The binder covers a face of the target, an outer membrane immunogenic protein from Mesorhizobium, that is built mostly of β-strands. Glycines and alanines leave the backbone accessible there, alongside a hydrophobic patch and a group of acidic residues. The binder is a 66-residue minibinder that meets this surface with two helices.

Target sequence: MKRCVTAILLLAATPAVAADEIPAPIAERFAGDQNFDWSGFRLGVQGGYAWGSPGVVAGDGAIGGIHGGYDWTLGDAVAGVEGSVSAADIEIGPDNRLTSVIDLRARLGYSFDRVLVYGTAGGAYGSTSAGVDGRGLAVGAGLDFATLQNAIFGLQYLKYKFEDLNNTGNSLEIDLIEGKLTYKF

Starting binder: DYEAIFLFMYEIAEKGEEIAEERLRRKREDGDDDDDSVSPLAFIASVFALQRSALKPILEQLEEQQ

Predicted structure:
């Protein structure tokens, strides 16, 4: 039996040598290139996994959609707005699923290198398989990583809180972890 | 470490695609008359597949550099 597990282990295990050396290629890449300009229009897709905590029935599901936004920069600070439209299949009660979500959020964060760390908050609107629609709030945080080709890979956590979409008299809370693939114009 | 974060994103996309495809398969088995819309679940799976495909070259480059 022959095994090739060496490449990944060596890469993962090398943090032990970081104390003696700042990797010059990484520092040069940051210092030699202009920082990525986060300002402007962006458009992308997102997909994620969601879970809810209704008072009676806990459910989960998947969500995916498209998003667009516009950012402004003030030094290392980045502020912007983002809207998204998503299809969903998230269980929220007996014979009831959240089938679509639209949101409009502001985001605010700081950038360094080609990384943006941000928080986000805004309003949301959800639709269910039972034909009930409702408004809600969205809050969350995320990380964006800009590549050299204007593609941005993101990881975002959101919590939605919707009005009574499942006829329990209580608000519905849904947690979401999603990946984003975004193009920056 | 950037490789770990991108690998996590890849795993999210891979598991999300698997979940969406499994739910689509079960819908076709249980009640396929009214669900010829390959619609939300198929779209969701396509988004995950696109994300996984976009992440793969980056992970290969990071692996090759070490």
């Amino acid at each position: 039996m022959k095994r090739c597990v060496t490449a990944i282990l060596l890469l993962a295990a090398t943090p032990a040598v970081a104390a003696d050396e700042i990797p010059a290629p990484i520092a040069e890449r940051f210092a030699g290139d202009q920082n990525f300009d986060w300002s402007g229009f962006r458009l992308g897709v997102q997909g994620g996994y969601a879970w809810g905590s209704p008072g009676v029935v806990a459910g989960d599901g998947a969500i995916g959609g498209i998003h667009g936004g516009y950012d402004w920069t003030l030094g290392d600070a980045v502020a912007g707005v983002e809207g998204s439209v998503s299809a969903a299949d998230i269980e929220i009660g007996p014979d009831n699923r959240l089938t679509s979500v639209i949101d409009l959020r502001a985001r605010l964060g700081y950038s360094f290198d080609r990384v943006l760390v941000y928080g986000t908050a805004g309003g949301a609107y959800g639709s269910t398989s039972a034909g009930v629609d409702g408004r809600g709030l969205a809050v969350g945080a995320g990380l964006d990583f800009a590549t050299l080709q204007n593609a941005i890979f993101g990881l975002q956590y959101l919590k939605y809180k919707f009005e009574d979409l499942n006829n329990t008299g209580n608000s519905l809370e849904i947690d979401l972890i999603e990946g984003k693939l975004t193009y920056k114009f | 470490d950037y490789e770990a974060i991108f690998l996590f994103m890849y795993e999210i996309a891979e598991k999300g695609e698997e979940i969406a495809e499994e739910r689509l398969r079960r819908k076709r088995e249980d009640g396929d008359d009214d669900d010829d819309s390959v619609s939300p679940l198929a779209f969701i799976a396509s988004v995950f597949a696109l994300q996984r495909s976009a992440l793969k070259p980056i992970l290969e480059q990071l692996e090759e550099q070490q």

All structures and outcomes here are computed predictions, untested by experiment. Each mutant is made from and compared with the reference, the best design so far, which is initially the starting binder.

## Mutant 1: Met9Arg

Should we worry that Met9Arg, in helix 1, might harm binding?

Prediction: Yes, binding is predicted to worsen. Met9 lies against the target's Phe145, Phe153, Gly154 and Leu155, whereas the mutant cannot be placed with confidence. A charged side chain probably suits this hydrophobic patch poorly.

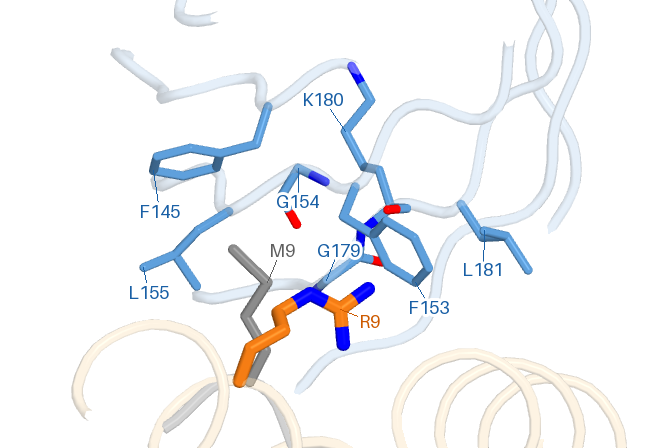
Met9Arg overlaid on the reference pose near target Phe145, Phe153 and Leu155, with the old side chain gray, the new one orange and target residues blue. Here and below, any dashes link polar atoms that lie close in one sampled model; the text goes by what most predictions agree on, which may be fewer bonds.

## Mutant 2: Phe43Met

What is the verdict on Phe43Met, in helix 2: tighter, looser or the same?

Prediction: Looser. Phe43 covers target Gly65, and with methionine the binding arrangement becomes uncertain. A flat ring may fit over glycine better than a flexible chain does.

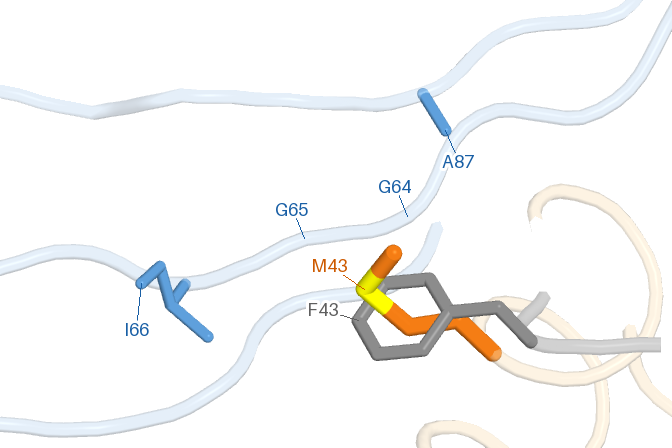
Phe43Met beside target Gly64, Gly65 and Ala87.

## Mutant 3: Leu62Lys

Does Leu62Lys, late in helix 2, disrupt association with the target?

Prediction: Yes, association is expected to suffer. Leu62 has no consistent target contact in the reference, and the mutant has no reliable placement, so the contacts do not explain this result.

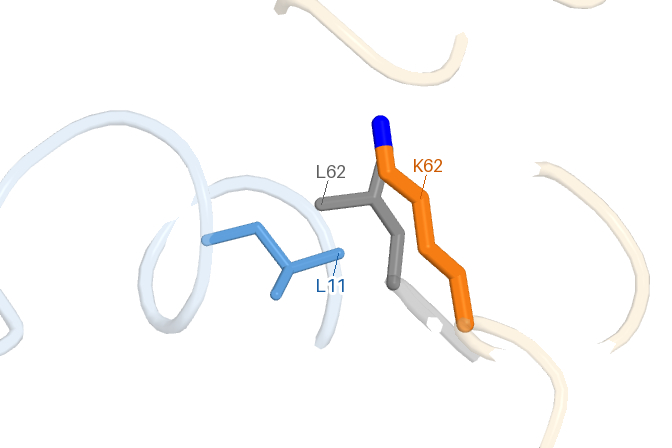
Leu62Lys shown with target Leu11.

## Mutant 4: Val47Leu

Is Val47Leu, in helix 2, expected to increase affinity?

Prediction: No, a decrease is expected. Val47 rests on target Val45 and Gln46, while the mutant's contacts are unresolved. The longer leucine may not fit so close to the strand.

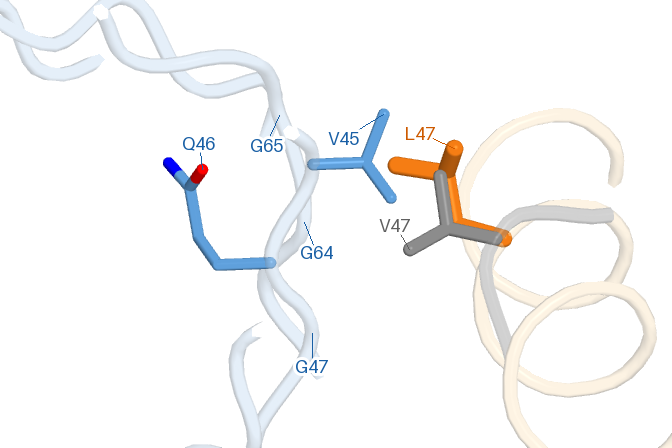
Val47Leu near target Val45, Gln46 and Gly47.

## Mutant 5: Phe6Glu

Is there reason to fear that Phe6Glu, in helix 1, spoils binding?

Prediction: Yes, weaker binding is predicted. Phe6 sits against target Phe145 and Phe153, and no convincing complex emerges with glutamate. Trading an aromatic ring for a charge beside those rings is probably costly.

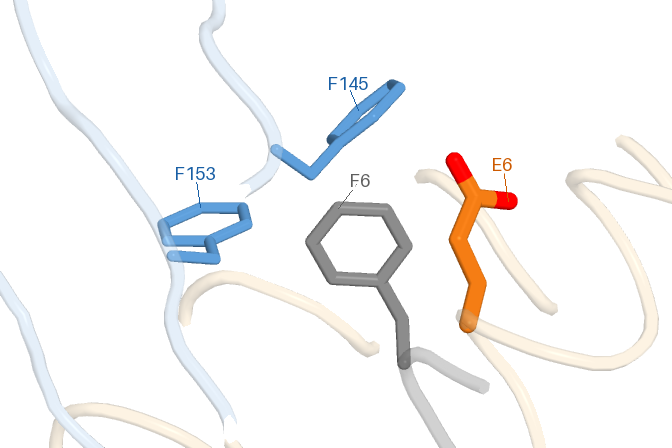
Phe6Glu beside target Phe145 and Phe153.

## Mutant 6: Arg23Ser

Does Arg23Ser, in helix 1, leave binding tighter, looser or unchanged?

Prediction: Looser. Arg23 forms salt bridges with target Asp60 and Asp89 and hydrogen bonds to their backbones. The mutant's position is uncertain, plausibly because serine lacks both the charge and the reach for those links.

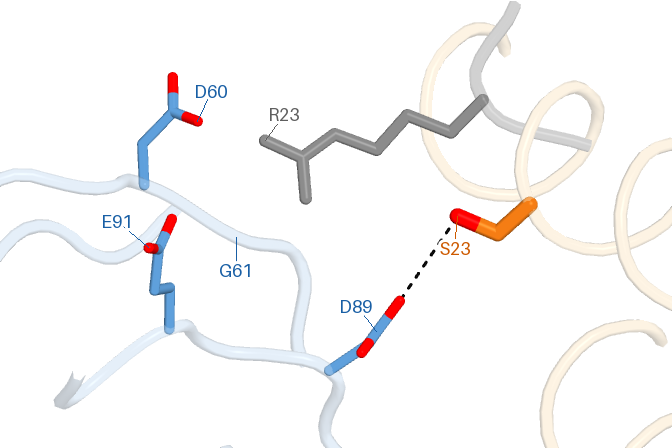
Arg23Ser near target Asp60, Asp89 and Glu91.

## Mutant 7: Arg23Thr

Does Arg23Thr, at the same position, disrupt association?

Prediction: Yes, the modelled association is weakened, with no dependable binding geometry. Threonine is also short and neutral, which supports the inference that arginine's links to target Asp60 and Asp89 matter.

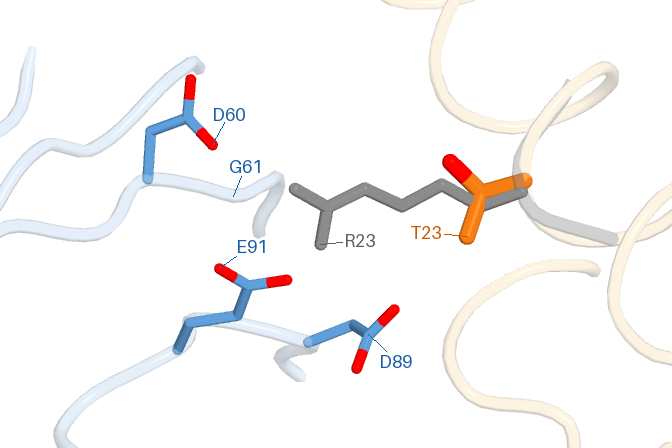
Arg23Thr overlaid on the reference pose near target Asp60, Asp89 and Glu91.

## Mutant 8: Gln51His

Should Gln51His, in helix 2, raise affinity?

Prediction: No, affinity is expected to fall. Gln51 hydrogen bonds to the backbone of target Gly179, and the mutant cannot be positioned reliably. Histidine's stiffer ring may be unable to reproduce that bond.

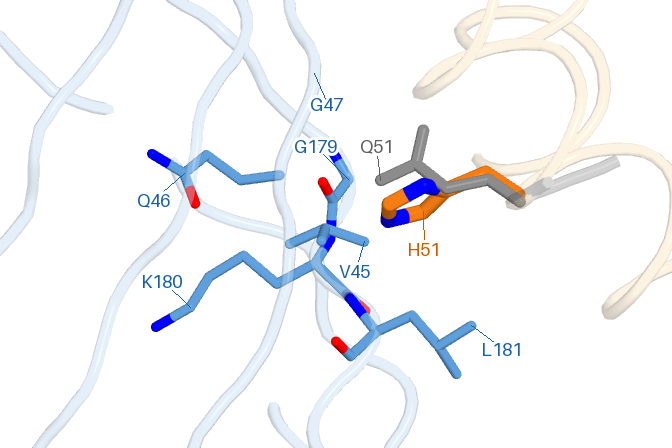
Gln51His near target Val45, Gly47 and Gly179.

## Mutant 9: Phe8Leu and Pro40Arg

Should we worry about combining Phe8Leu in helix 1 with Pro40Arg in helix 2?

Prediction: No, binding is predicted to improve greatly. Leu8 keeps the contact that phenylalanine makes with target Leu155. Where Pro40 only grazes target Ala87, Arg40 lies against Ala87 and Thr99, hydrogen bonds to the Ala88 backbone and forms a salt bridge with Asp89. Binder Phe43 and Phe48 also gain contacts with target Ala87 and Ala62, respectively.

The new polar links offer a plausible explanation, but neither replacement is tested alone, so neither can take the credit. Both carry forward in the new reference.

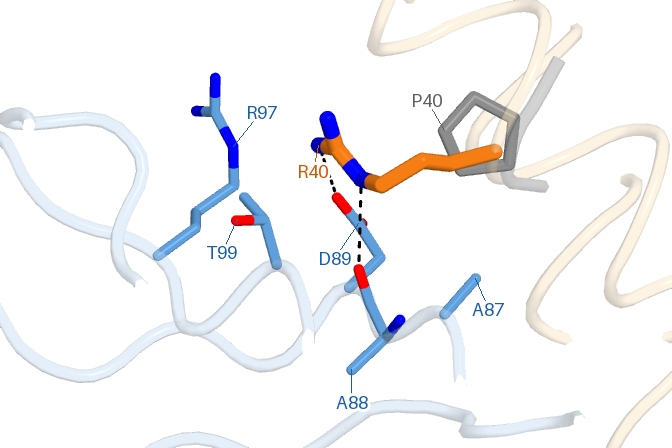
Pro40Arg beside target Ala87, Ala88, Asp89 and Thr99.

## Mutant 10: Ala13Glu

What is the verdict on Ala13Glu, in helix 1: tighter, looser or the same?

Prediction: Looser. Ala13 has no stable target contact, while Glu13 hydrogen bonds to the backbone of target Gly179. Binder Gln51 also gains contact with target Val45 and a bond to the Gly47 backbone. These gains do not explain the decline, though partly burying a charge may cost more than they return.

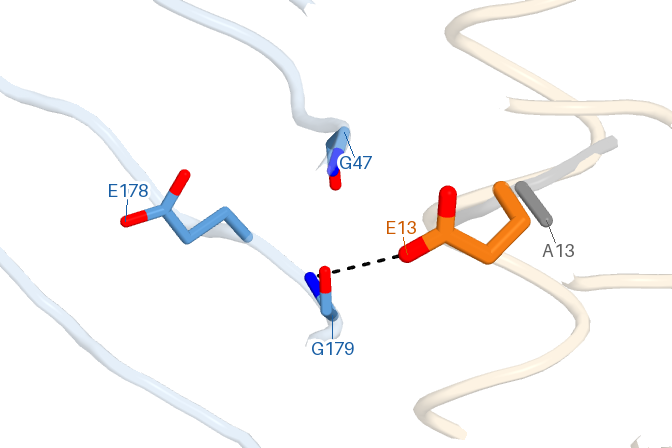
Ala13Glu near target Gly47, Glu178 and Gly179.

## Mutant 11: Gln51Leu

Does Gln51Leu disrupt the binder's association with the target?

Prediction: Yes, severe disruption is predicted. Leucine touches target Gly179, Lys180 and Leu181 but gives up the hydrogen bond to the Gly179 backbone. Binder Lys15 and Phe48 also lose contact with target Tyr49 and Ala62, respectively. Together with Gln51His, this suggests that the site favors glutamine's flexible amide.

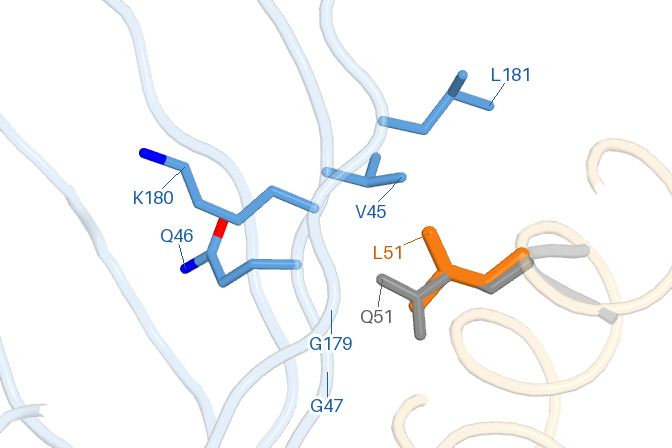
Gln51Leu beside target Gly179, Lys180 and Leu181.

## Mutant 12: Ile44Leu

Is Ile44Leu, in helix 2, expected to increase affinity?

Prediction: Yes, an increase is expected. Leucine keeps isoleucine's contacts with target Ala62, Ile63, Ala87 and Ala88 and adds Gly64. Branching farther from the backbone may fit these mostly small residues better. This mutant becomes the reference.

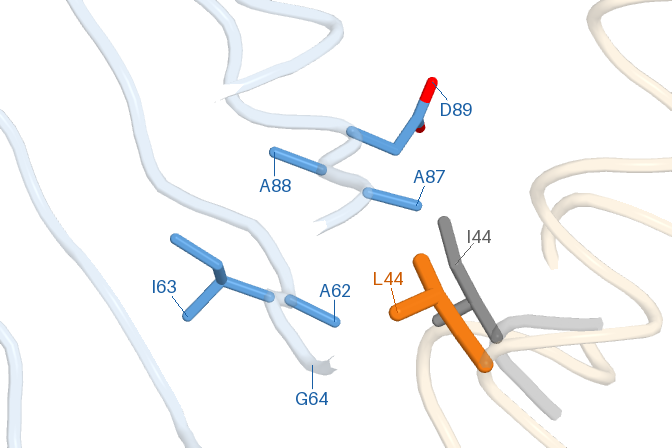
Ile44Leu among target Ala62, Ile63, Gly64, Ala87 and Ala88.

## Mutant 13: Ile5Val and Arg23Ile

Is there reason to fear that Ile5Val with Arg23Ile, both in helix 1, harms binding?

Prediction: Yes, binding is predicted to be far worse. In the reference, Ile5 touches target Phe145, and Arg23 pairs with target Asp60, Asp89 and Glu91 despite the like charge of Arg97 nearby. The mutant has no trustworthy placement. Losing the salt bridges would fit the serine and threonine results, but the smaller Val5 may contribute too.

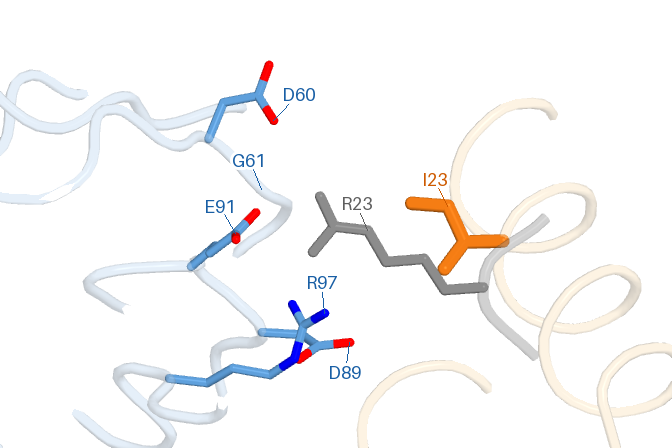
Arg23Ile near target Asp60, Asp89, Glu91 and Arg97.

## Mutant 14: Lys15Arg and Arg40Gly

With Lys15Arg in helix 1 and Arg40Gly in helix 2, is binding tighter, looser or unchanged?

Prediction: Much looser. Lys15 rests on target Tyr49, and Arg40 bonds to target Asp89 and the Ala88 backbone, but the mutant's contacts cannot be assigned. Glycine removes the side chain at position 40 and may loosen the helix, although its effect cannot be separated from that of Lys15Arg.

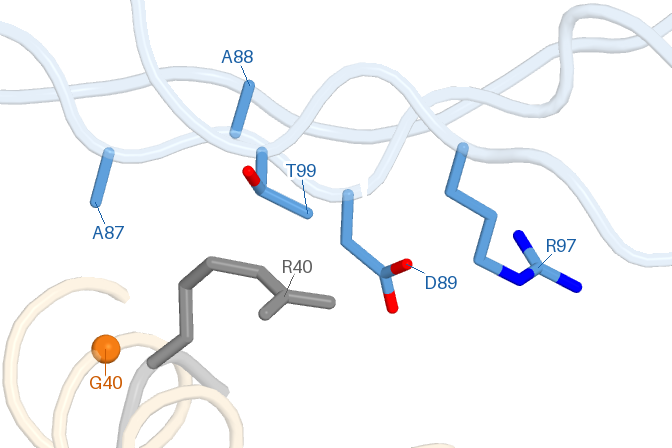
Arg40Gly near target Ala88, Asp89 and Thr99.

## Mutant 15: Phe48His

Does Phe48His, in helix 2, disrupt association?

Prediction: No, association is predicted to strengthen. Phe48 lies over target Gly47, Gly48 and Ala62. Histidine stays against Gly47 and hydrogen bonds to the backbones of Gly48 and Ile63, so a polar ring seems to suit this accessible backbone.

Elsewhere, binder Ile12 and Arg23 gain packing against target Glu178 and Glu91, respectively, and binder Gln51 bonds to the backbone of target Val45. Binder Ala54 loses contact with target Leu181. The replacement is kept.

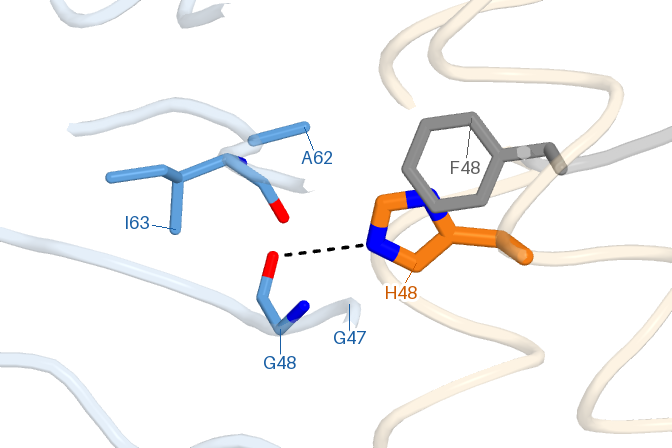
Phe48His beside target Gly47, Gly48, Ala62 and Ile63.

## What the target wants

The best design overall is mutant 15, which carries Phe8Leu, Pro40Arg, Ile44Leu and Phe48His. It is predicted to bind far better than the starting binder, with a confidently modelled interface.

Final binder: DYEAIFLLMYEIAEKGEEIAEERLRRKREDGDDDDDSVSRLAFLASVHALQRSALKPILEQLEEQQ

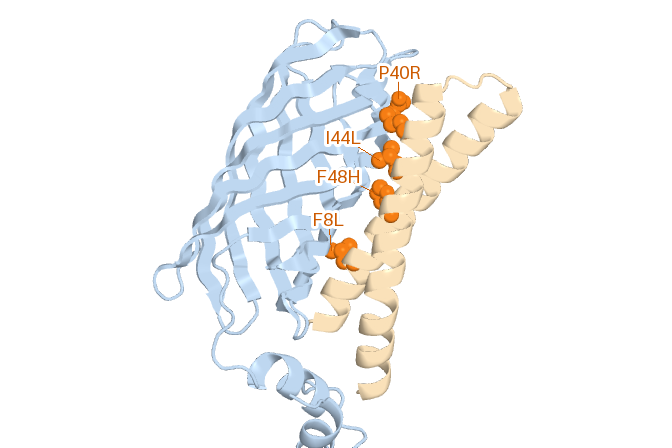
The final complex, with the target pale blue, the binder pale orange and side chains that differ from the start as orange spheres.

The predictions favor hydrophobic side chains at binder positions 6 and 9, against the target's Phe145 and Phe153. Near target Asp60 and Asp89, they favor arginine at 23 and probably at 40, although position 40 is only ever changed alongside another replacement.

Over the glycine-rich strands, they favor a close fit from phenylalanine at 43, leucine at 44 and valine at 47, with histidine at 48 and glutamine at 51 hydrogen bonding to the target's backbone.

They argue against charges in the hydrophobic patch, short neutral residues at 23, and histidine or leucine at 51. Glutamate at 13 and lysine at 62 are also disfavored, so a position without a consistent target contact is not necessarily a safe place for a charge.